# Changing an antibody Fv against a Spirochaetota anti-sigma factor antagonist

The target, an anti-sigma factor antagonist from Spirochaetota (residues unprefixed): MDNINIAKDVRPGCVLLTVTGAVSSYTYGEFESRVHGALKENHVVLDLSGVTAMSSSGLGVLISAYDEGLKYQRRLCILNPSESVRRAIELTGFSEMFTVIKSLDELD

The starting Fv (heavy chain H:, light chain L:, each numbered sequentially): VH: QVQLVQSGAEVKKPGASVKVSCKAFGYTFTSYNMHWVRQAPGQGLEWVGWINLNSGLTNYAQKFQGRVTMTRDTSISTAYMELSRLRSDDTAVYYCARLQKLPRTGGFKVYWGQGTMVTVSS VL: DIQMTQSPSSVSASVGDRVTIACRASQSKHGLYNWYQQRPGKAPQLLIYARSQLQSGVPSRFSGSGSGTDFTLTINSLQPEDFATYYCQQLEVGGMTFGGGTKLEIK

Co-folded model of the target and the binder:
């Protein structure tokens, strides 16, 4: 059974969401709710280092979150994505849209 | 000064193949993806597919599966789109296009080649 | 595949008029939605991205709005250079899809 855990850390200037487990067709709804909810508060950093799988549904959430963030003048950054996430982003054909960072020190 | 320069117009007979090139200037060629979009005379825009210029991974619109092949030669910063078993309704201008993220704004730009007219007639 | 329904297919208008063009995606709320302007004989140019964000250098008379799968392009006070064809576009995981286009002609 696919499981997801999403931990929230409210920081100066952003909300950090740490995601562990699979972002699948069964879990993407929780992922979506948490990401969009955080964007209503601030810029969002997604720590995806613990993500074991990223489905097309999960990638769709990333695209829609990017789109929604721009509506609020808020940014979505992907922190230290796992190999599974990096490969999934490549398969979108739009990898250049995403801001990928290796540490929080890369934030403007 | 990002620029995409495409090969010249082609006239082909039905059943033949065509290979259109798109040479890149003014940026790191292998950064991300190249998209191909076509437009039949007097018609709208139609996405053909993309190629990841670093990995060589491709994804084609369903309509073109089995007839299109996208490749690249990183040594000369050139992407290619080959369409086989041409039909008269493949007559179109074929564009290459690249998305470039704007680091400060979170937005992006789209750079287009000048287009390559491919005419398929018997 | 996702279908993009764009309306109207053409509109005849005068300099100074306001024009609104509508677009609807058949499904998927998980996309990025853009507008392009295409002048005759030229490649398309990105005009608006993410429904409402003006591309750099685009005049403020252009605006975009909408939510979900429905969005619009509005041109306030048309100028001679605005007579062109406009396309909506969805970027999504499987690729990109364009609307059928709206040809804006001078009356």
């Amino acid at each position: 059974m696919d499981n997801i855990n999403i931990a929230k850390d409210v920081r100066p200037g952003c909300v950090l969401l740490t995601v562990t487990g699979a972002v699948s067709s069964y879990t993407y709804g929780e992922f979506e709710s948490r990401v969009h909810g955080a964007l209503k508060e601030n810029h969002v950093v997604l720590d995806l280092s613990g993500v074991t799988a990223m489905s097309s549904s999960g990638l769709g959430v990333l695209i829609s979150a990017y789109d929604e963030g721009l509506k609020y003048q808020r940014r979505l950054c992907i922190l230290n994505p796992s190999e599974s996430v990096r490969r999934a982003i490549e398969l979108t054909g739009f990898s250049e849209m995403f801001t990928v960072i290796k540490s929080l020190d890369e934030l403007d | 000064q990002v620029q995409l320069v495409q090969s010249g117009a082609e006239v082909k007979k039905p059943g033949a193949s065509v290979k259109v090139s798109c040479k890149a200037f003014g940026y790191t060629f292998t950064s991300y993806n190249m998209h191909w979009v076509r437009q039949a005379p007097g018609q709208g825009l139609e996405w053909v597919g993309w190629i990841n210029l670093n990995s060589g991974l491709t994804n084609y619109a369903q309509k073109f599966q089995g007839r299109v092949t996208m490749t690249r030669d990183t040594s000369i910063s050139t992407a290619y789109m080959e369409l086989s078993r041409l039909r008269s309704d493949d007559t179109a201008v074929y564009y290459c296009a690249r998305l470039q993220k704007l680091p400060r704004t979170g937005g992006f730009k789209v750079y287009w080649g000048q287009g390559t007219m491919v005419t398929v007639s018997s | 595949d996702i279908q993009m329904t764009q309306s109207p297919s053409s509109v005849s208008a005068s300099v100074g008029d306001r024009v609104t063009i509508a677009c609807r995606a058949s499904q998927s709320k998980h996309g990025l939605y853009n507008w392009y302007q295409q002048r005759p004989g030229k490649a398309p140019q990105l005009l608006i991205y993410a429904r409402s964000q003006l591309q750099s250098g685009v005049p403020s008379r252009f605006s975009g709005s909408g939510s979900g799968t429905d969005f619009t392009l509005t041109i306030n006070s048309l100028q001679p250079e605005d007579f062109a064809t406009y396309y909506c576009q969805q970027l999504e995981v499987g690729g990109m899809t364009f609307g059928g286009g709206t040809k804006l002609e001078i009356k």

Every structure here, and every gain, loss or unchanged result, is computed rather than measured.

## Serine in place of H:Trp50, tyrosine in place of H:Gly107

With these two changes the modelled interface improves, and the mutant becomes the reference, the design that further changes build on. H:Trp50 in CDR-H2 lies against Leu91, Thr92 and Gly93; the small serine instead hydrogen-bonds to the Gly93 backbone. Nearby, H:Trp47 gains contact with Phe94, H:Asn59 bonds to the Leu91 backbone, and H:His35 switches from Gly93 to Glu96. Removing the bulky ring may let these neighbours settle. Position H:107 only grazes Tyr66 before and after, but neither change can be credited alone.

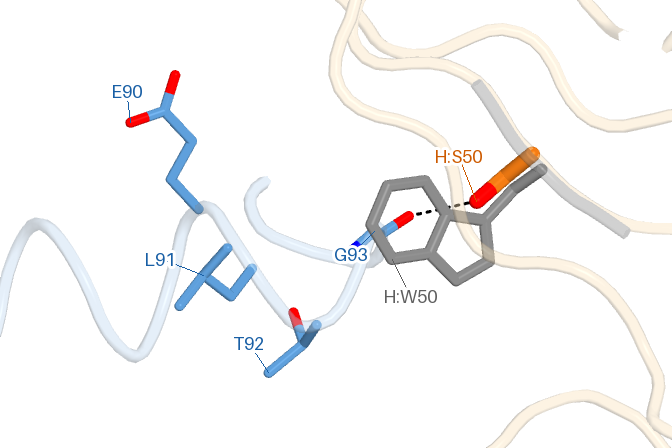
Serine in place of H:Trp50 near Leu91, Thr92 and Gly93, with the old side chain gray, the new one orange and target residues blue. The close-ups each come from a single predicted structure, whose polar contacts are dashed; the discussion ignores those that don't recur across predictions.

## Asparagine in place of H:Leu57, phenylalanine in place of H:Gly106

The modelled interface deteriorates sharply, and both changes are dropped. Asparagine all but loses the leucine's contact with Glu90. In CDR-H3, phenylalanine reaches Leu70, Gln73, Arg74 and Arg75, but the glycine's backbone hydrogen bond to Tyr66 disappears. Either loss could be responsible.

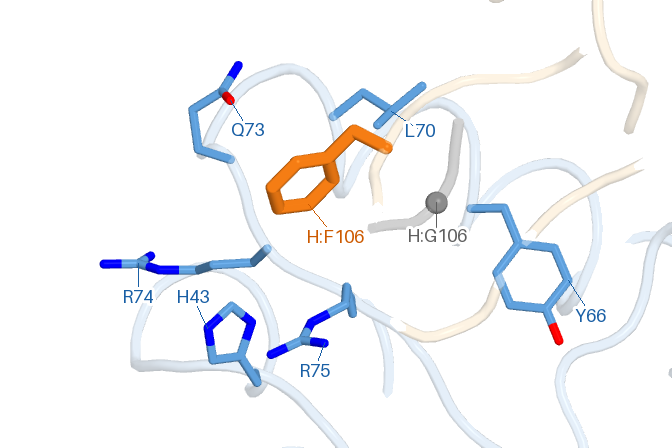
Phenylalanine in place of H:Gly106, with Tyr66, Leu70, Gln73, Arg74 and Arg75.

## Tyrosine in place of L:His30

This change makes the modelled interface deteriorate, so histidine stays. From CDR-L1, both side chains touch Tyr28, Gly60 and Val61 and hydrogen-bond to Glu32. Tyrosine gives up contact with Ser64, which bonds to the neighbouring binder backbone instead. The longer ring may fit this helical surface less comfortably.

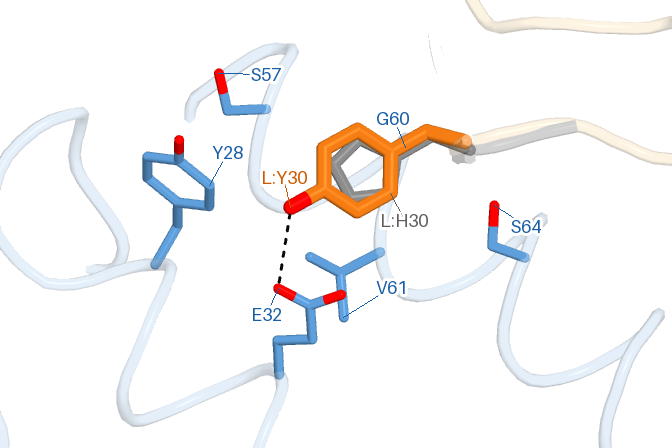
Tyrosine in place of L:His30, with Tyr28, Glu32, Gly60, Val61 and Ser64.

## Phenylalanine in place of L:Leu32

The modelled interface improves, making this mutant the reference. The CDR-L1 leucine rests against Tyr66 and Asp67; phenylalanine keeps both and adds Leu70 and Met97. Its broad, flat ring probably covers this largely nonpolar patch more fully, outweighing a lost contact between H:Lys101 and Thr99.

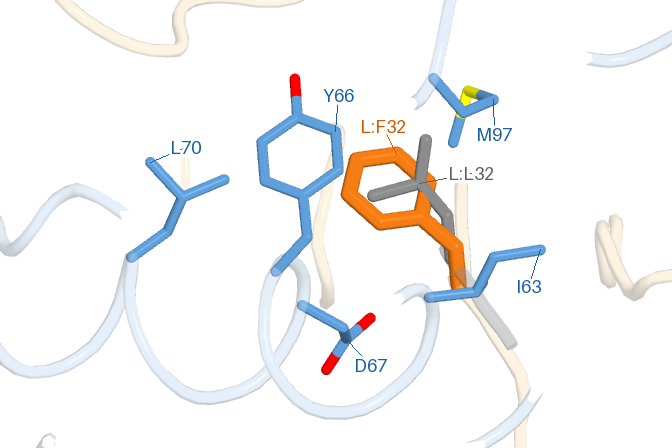
Phenylalanine in place of L:Leu32, beside Tyr66, Asp67, Leu70 and Met97.

## Methionine in place of H:Thr105, tryptophan in place of L:Val93

Here the modelled interface deteriorates severely, and neither change is kept. In the reference, H:Thr105 only brushes Leu70 and Arg75, while L:Val93 in CDR-L3 sits against Ser56, Leu59 and Thr92. The mutant cannot be placed reliably on the target, so its contacts are unknown. Crowding by tryptophan is plausible, but methionine may contribute.

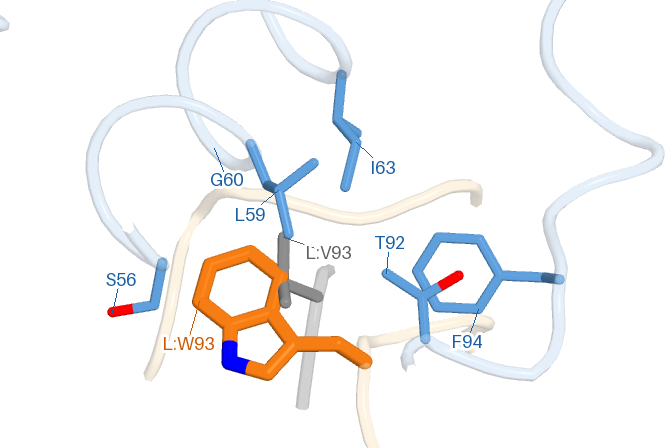
Tryptophan in place of L:Val93, with Ser56, Leu59 and Thr92.

## Phenylalanine in place of H:Leu99

This change leaves the modelled interface about the same, and leucine is retained. At the base of CDR-H3, leucine touches Phe94 and Glu96, whereas phenylalanine touches only Glu96. The ring seems tolerated but finds no new partner.

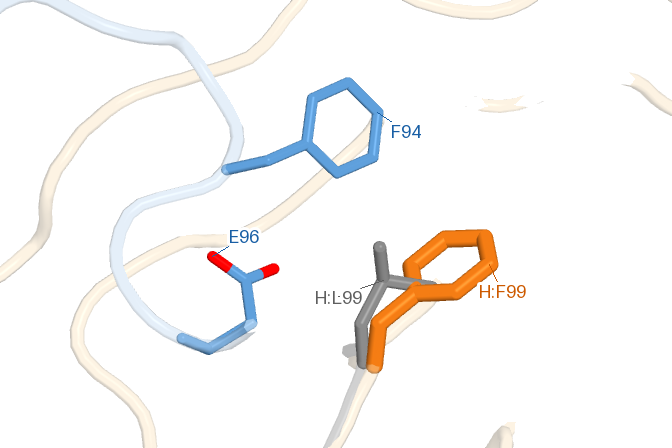
Phenylalanine in place of H:Leu99, near Phe94 and Glu96.

## Isoleucine in place of L:Val93

The modelled interface holds steady, so the reference stands. Isoleucine keeps Leu59 and Thr92 and trades Ser56 for Ile63. Both side chains are branched and nonpolar, which probably makes them interchangeable here.

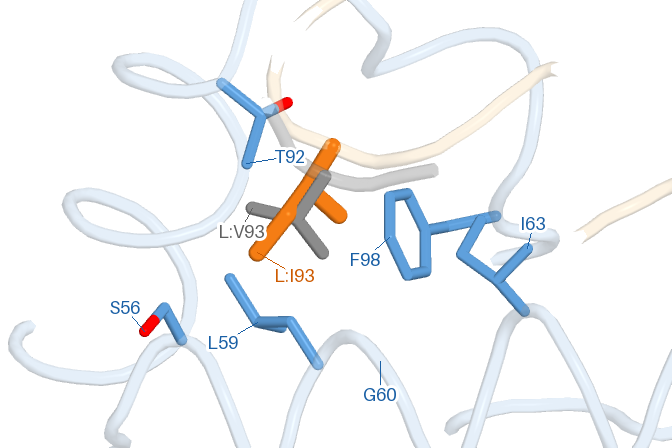
Isoleucine in place of L:Val93, with Ser56, Leu59, Ile63 and Thr92.

## Aspartate in place of H:Gly106

With aspartate the modelled interface deteriorates, and glycine remains. A salt bridge to Arg75 forms, but the backbone hydrogen bond to Tyr66 goes, as does the bond from H:Arg104 to the Asp108 backbone. Both replacements tried here lose the Tyr66 bond, suggesting that the loop needs a backbone shape most accessible to glycine.

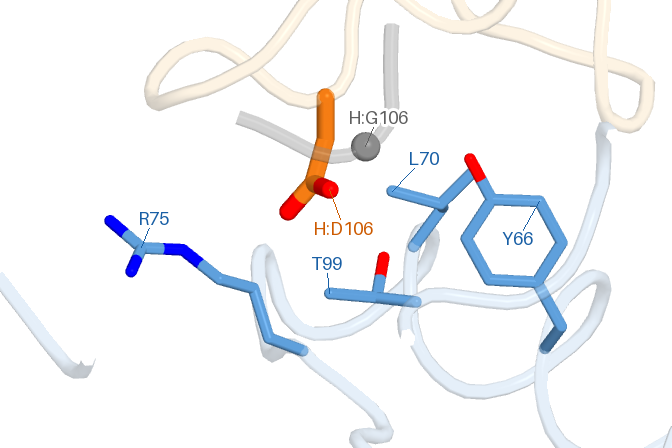
Aspartate in place of H:Gly106, with Tyr66, Leu70 and Arg75.

## Tryptophan in place of L:Glu92

The modelled interface is essentially unchanged, and the mutant is set aside. Either residue at this CDR-L3 position only skims Ile63 and Phe94. Even a drastic shift in size and charge apparently matters little where contact is so slight.

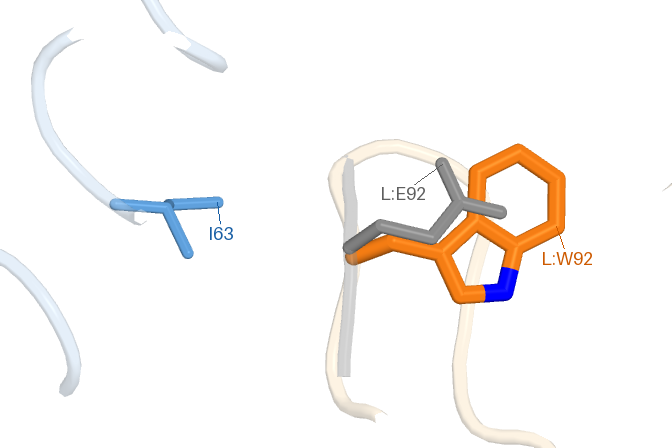
Tryptophan in place of L:Glu92, near Ile63.

## Valine in place of L:Phe32

Valine makes the modelled interface deteriorate greatly, so phenylalanine stays. The ring's contacts with Tyr66, Asp67, Leu70 and Met97 give way to contact with Ile63 alone, and neighbouring L:Tyr33 loses its backbone hydrogen bond to Asp67. Valine is hydrophobic too, but appears too short to span the patch.

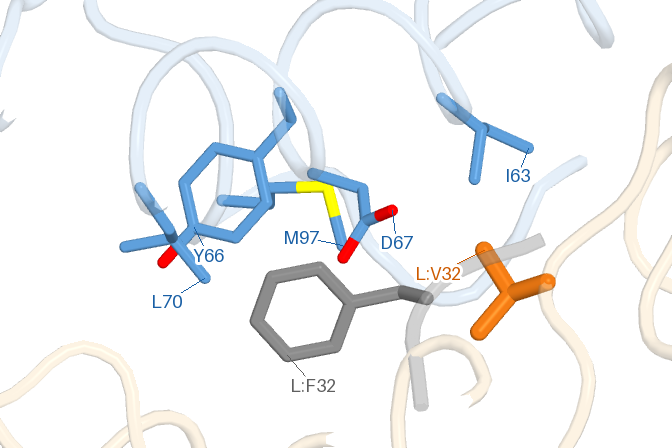
Valine in place of L:Phe32, with Ile63, Tyr66, Asp67, Leu70 and Met97.

## Aspartate in place of H:Asn33, tryptophan in place of L:Phe32

Under this pair of changes the modelled interface deteriorates steeply, and the reference stands. Tryptophan touches the same residues as phenylalanine. In CDR-H1, H:Asn33 hydrogen-bonds to Ser95, Glu96 and the Gly93 backbone; aspartate rearranges these bonds and sets a negative charge beside Glu96, which loses its contacts with H:His35 and H:Leu99. Repulsion is a likely factor, though this mutant cannot separate the two changes.

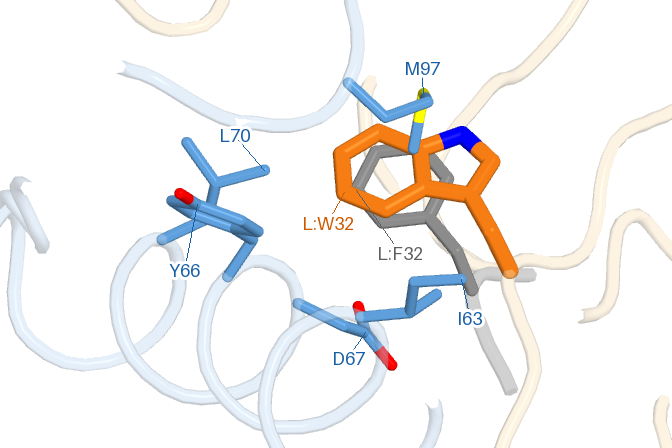
Tryptophan in place of L:Phe32, beside Tyr66, Asp67, Leu70 and Met97.

## Aspartate in place of H:Asn33

With this change alone the modelled interface deteriorates, and asparagine is kept. Aspartate bonds to the Phe94 and Ser95 backbone instead of Gly93, but again sits near Glu96, and again the H:His35 bond to Glu96 breaks. Like charges probably cost more than the new bonds return. The previous mutant's steeper decline suggests that tryptophan at L:32 adds a penalty, at least alongside aspartate, perhaps through its bulk.

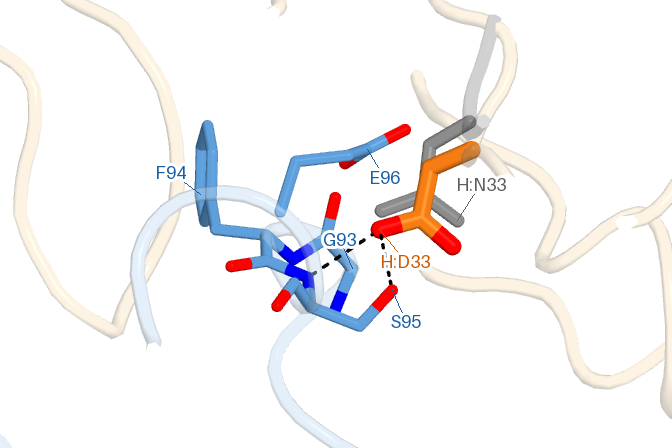
Aspartate in place of H:Asn33, with Gly93, Phe94, Ser95 and Glu96.

## Leucine in place of L:Ala50

The modelled interface deteriorates badly, and the change is discarded. Alanine in CDR-L2 fits against Asp67 and Leu70; leucine keeps only Leu70. On the other chain, H:Lys101 loses Tyr66 and Met97. The larger side chain may shift how the whole Fv sits on the target.

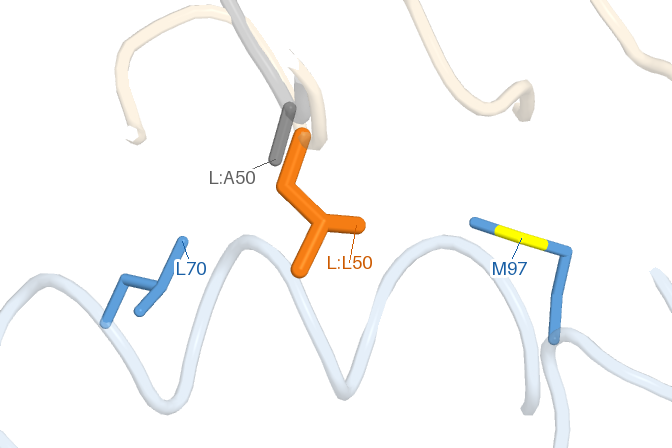
Leucine in place of L:Ala50 near Leu70 and Met97, with the old binder superimposed on the new pose.

## Methionine in place of H:Phe108, tyrosine in place of L:His30

Together these changes make the modelled interface deteriorate, and neither carries forward. Methionine in CDR-H3 touches Met97 just as phenylalanine does, and tyrosine retains all the histidine's partners, this time including Ser64. The contacts therefore do not explain the decline. Tyrosine's earlier result makes it a suspect, while methionine's own effect remains unknown.

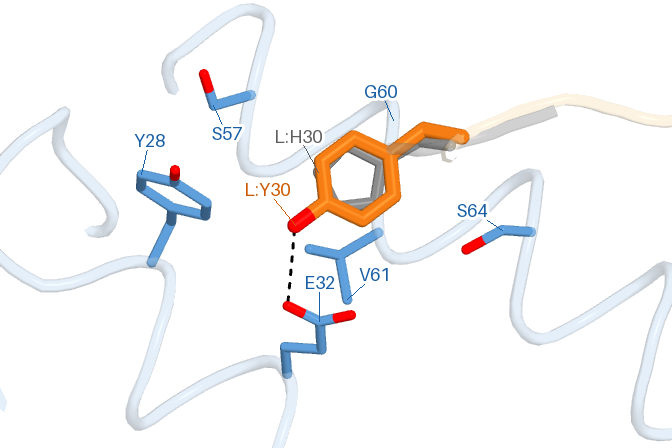
Tyrosine in place of L:His30 in the double mutant, with Tyr28, Glu32, Val61 and Ser64.

## Methionine in place of L:Tyr49

The modelled interface deteriorates with methionine, so tyrosine stays. This framework tyrosine leans on Leu70, which methionine hardly reaches. Elsewhere, H:Leu99 loses Phe94 and H:Lys101 loses Tyr66. A rigid ring probably supports Leu70 better than a flexible chain.

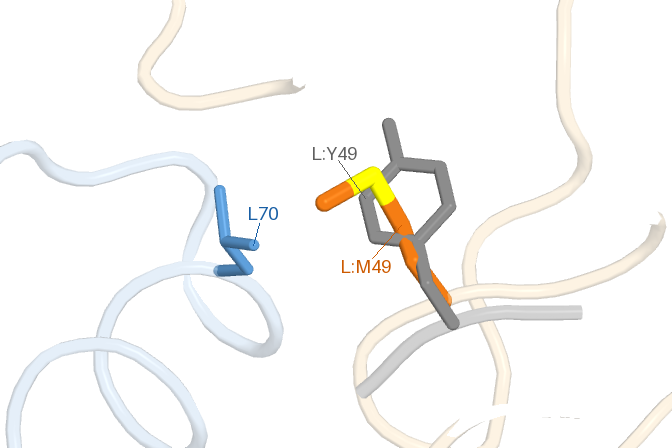
Methionine in place of L:Tyr49, beside Leu70.

## The resulting design and what the target favors

The best design overall carries serine in place of H:Trp50, tyrosine in place of H:Gly107 and phenylalanine in place of L:Leu32. Its modelled interface improves on the starting one and is predicted with confidence.

Its sequence: VH: QVQLVQSGAEVKKPGASVKVSCKAFGYTFTSYNMHWVRQAPGQGLEWVGSINLNSGLTNYAQKFQGRVTMTRDTSISTAYMELSRLRSDDTAVYYCARLQKLPRTGYFKVYWGQGTMVTVSS VL: DIQMTQSPSSVSASVGDRVTIACRASQSKHGFYNWYQQRPGKAPQLLIYARSQLQSGVPSRFSGSGSGTDFTLTINSLQPEDFATYYCQQLEVGGMTFGGGTKLEIK

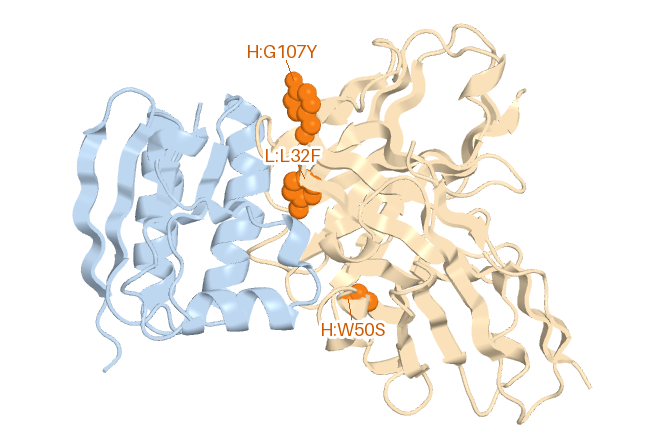
The whole final complex, with the target pale blue, the binder pale orange and side chains that differ from the start as orange spheres.

Around Tyr66, Asp67, Leu70 and Met97, the predictions favor closely matched sizes: phenylalanine at L:32, a small alanine at L:50 and an aromatic tyrosine at L:49. Alongside, L:Arg51 forms salt bridges with Asp67 and Glu68, and histidine is preferred to tyrosine at L:30, facing Glu32.

Along Glu90 to Glu96, they favor a neutral hydrogen-bonding asparagine at H:33, in a network that includes H:His35 and H:Asn59. Serine at H:50 is favored together with tyrosine at H:107. Glycine suits H:106, valine or isoleucine suits L:93, and larger rings at H:99 or L:92 bring no predicted benefit.

The predictions argue against a negative charge beside Glu96, added bulk at L:50, a short side chain at L:32, and trading the backbone bond of H:Gly106 for new side-chain contacts.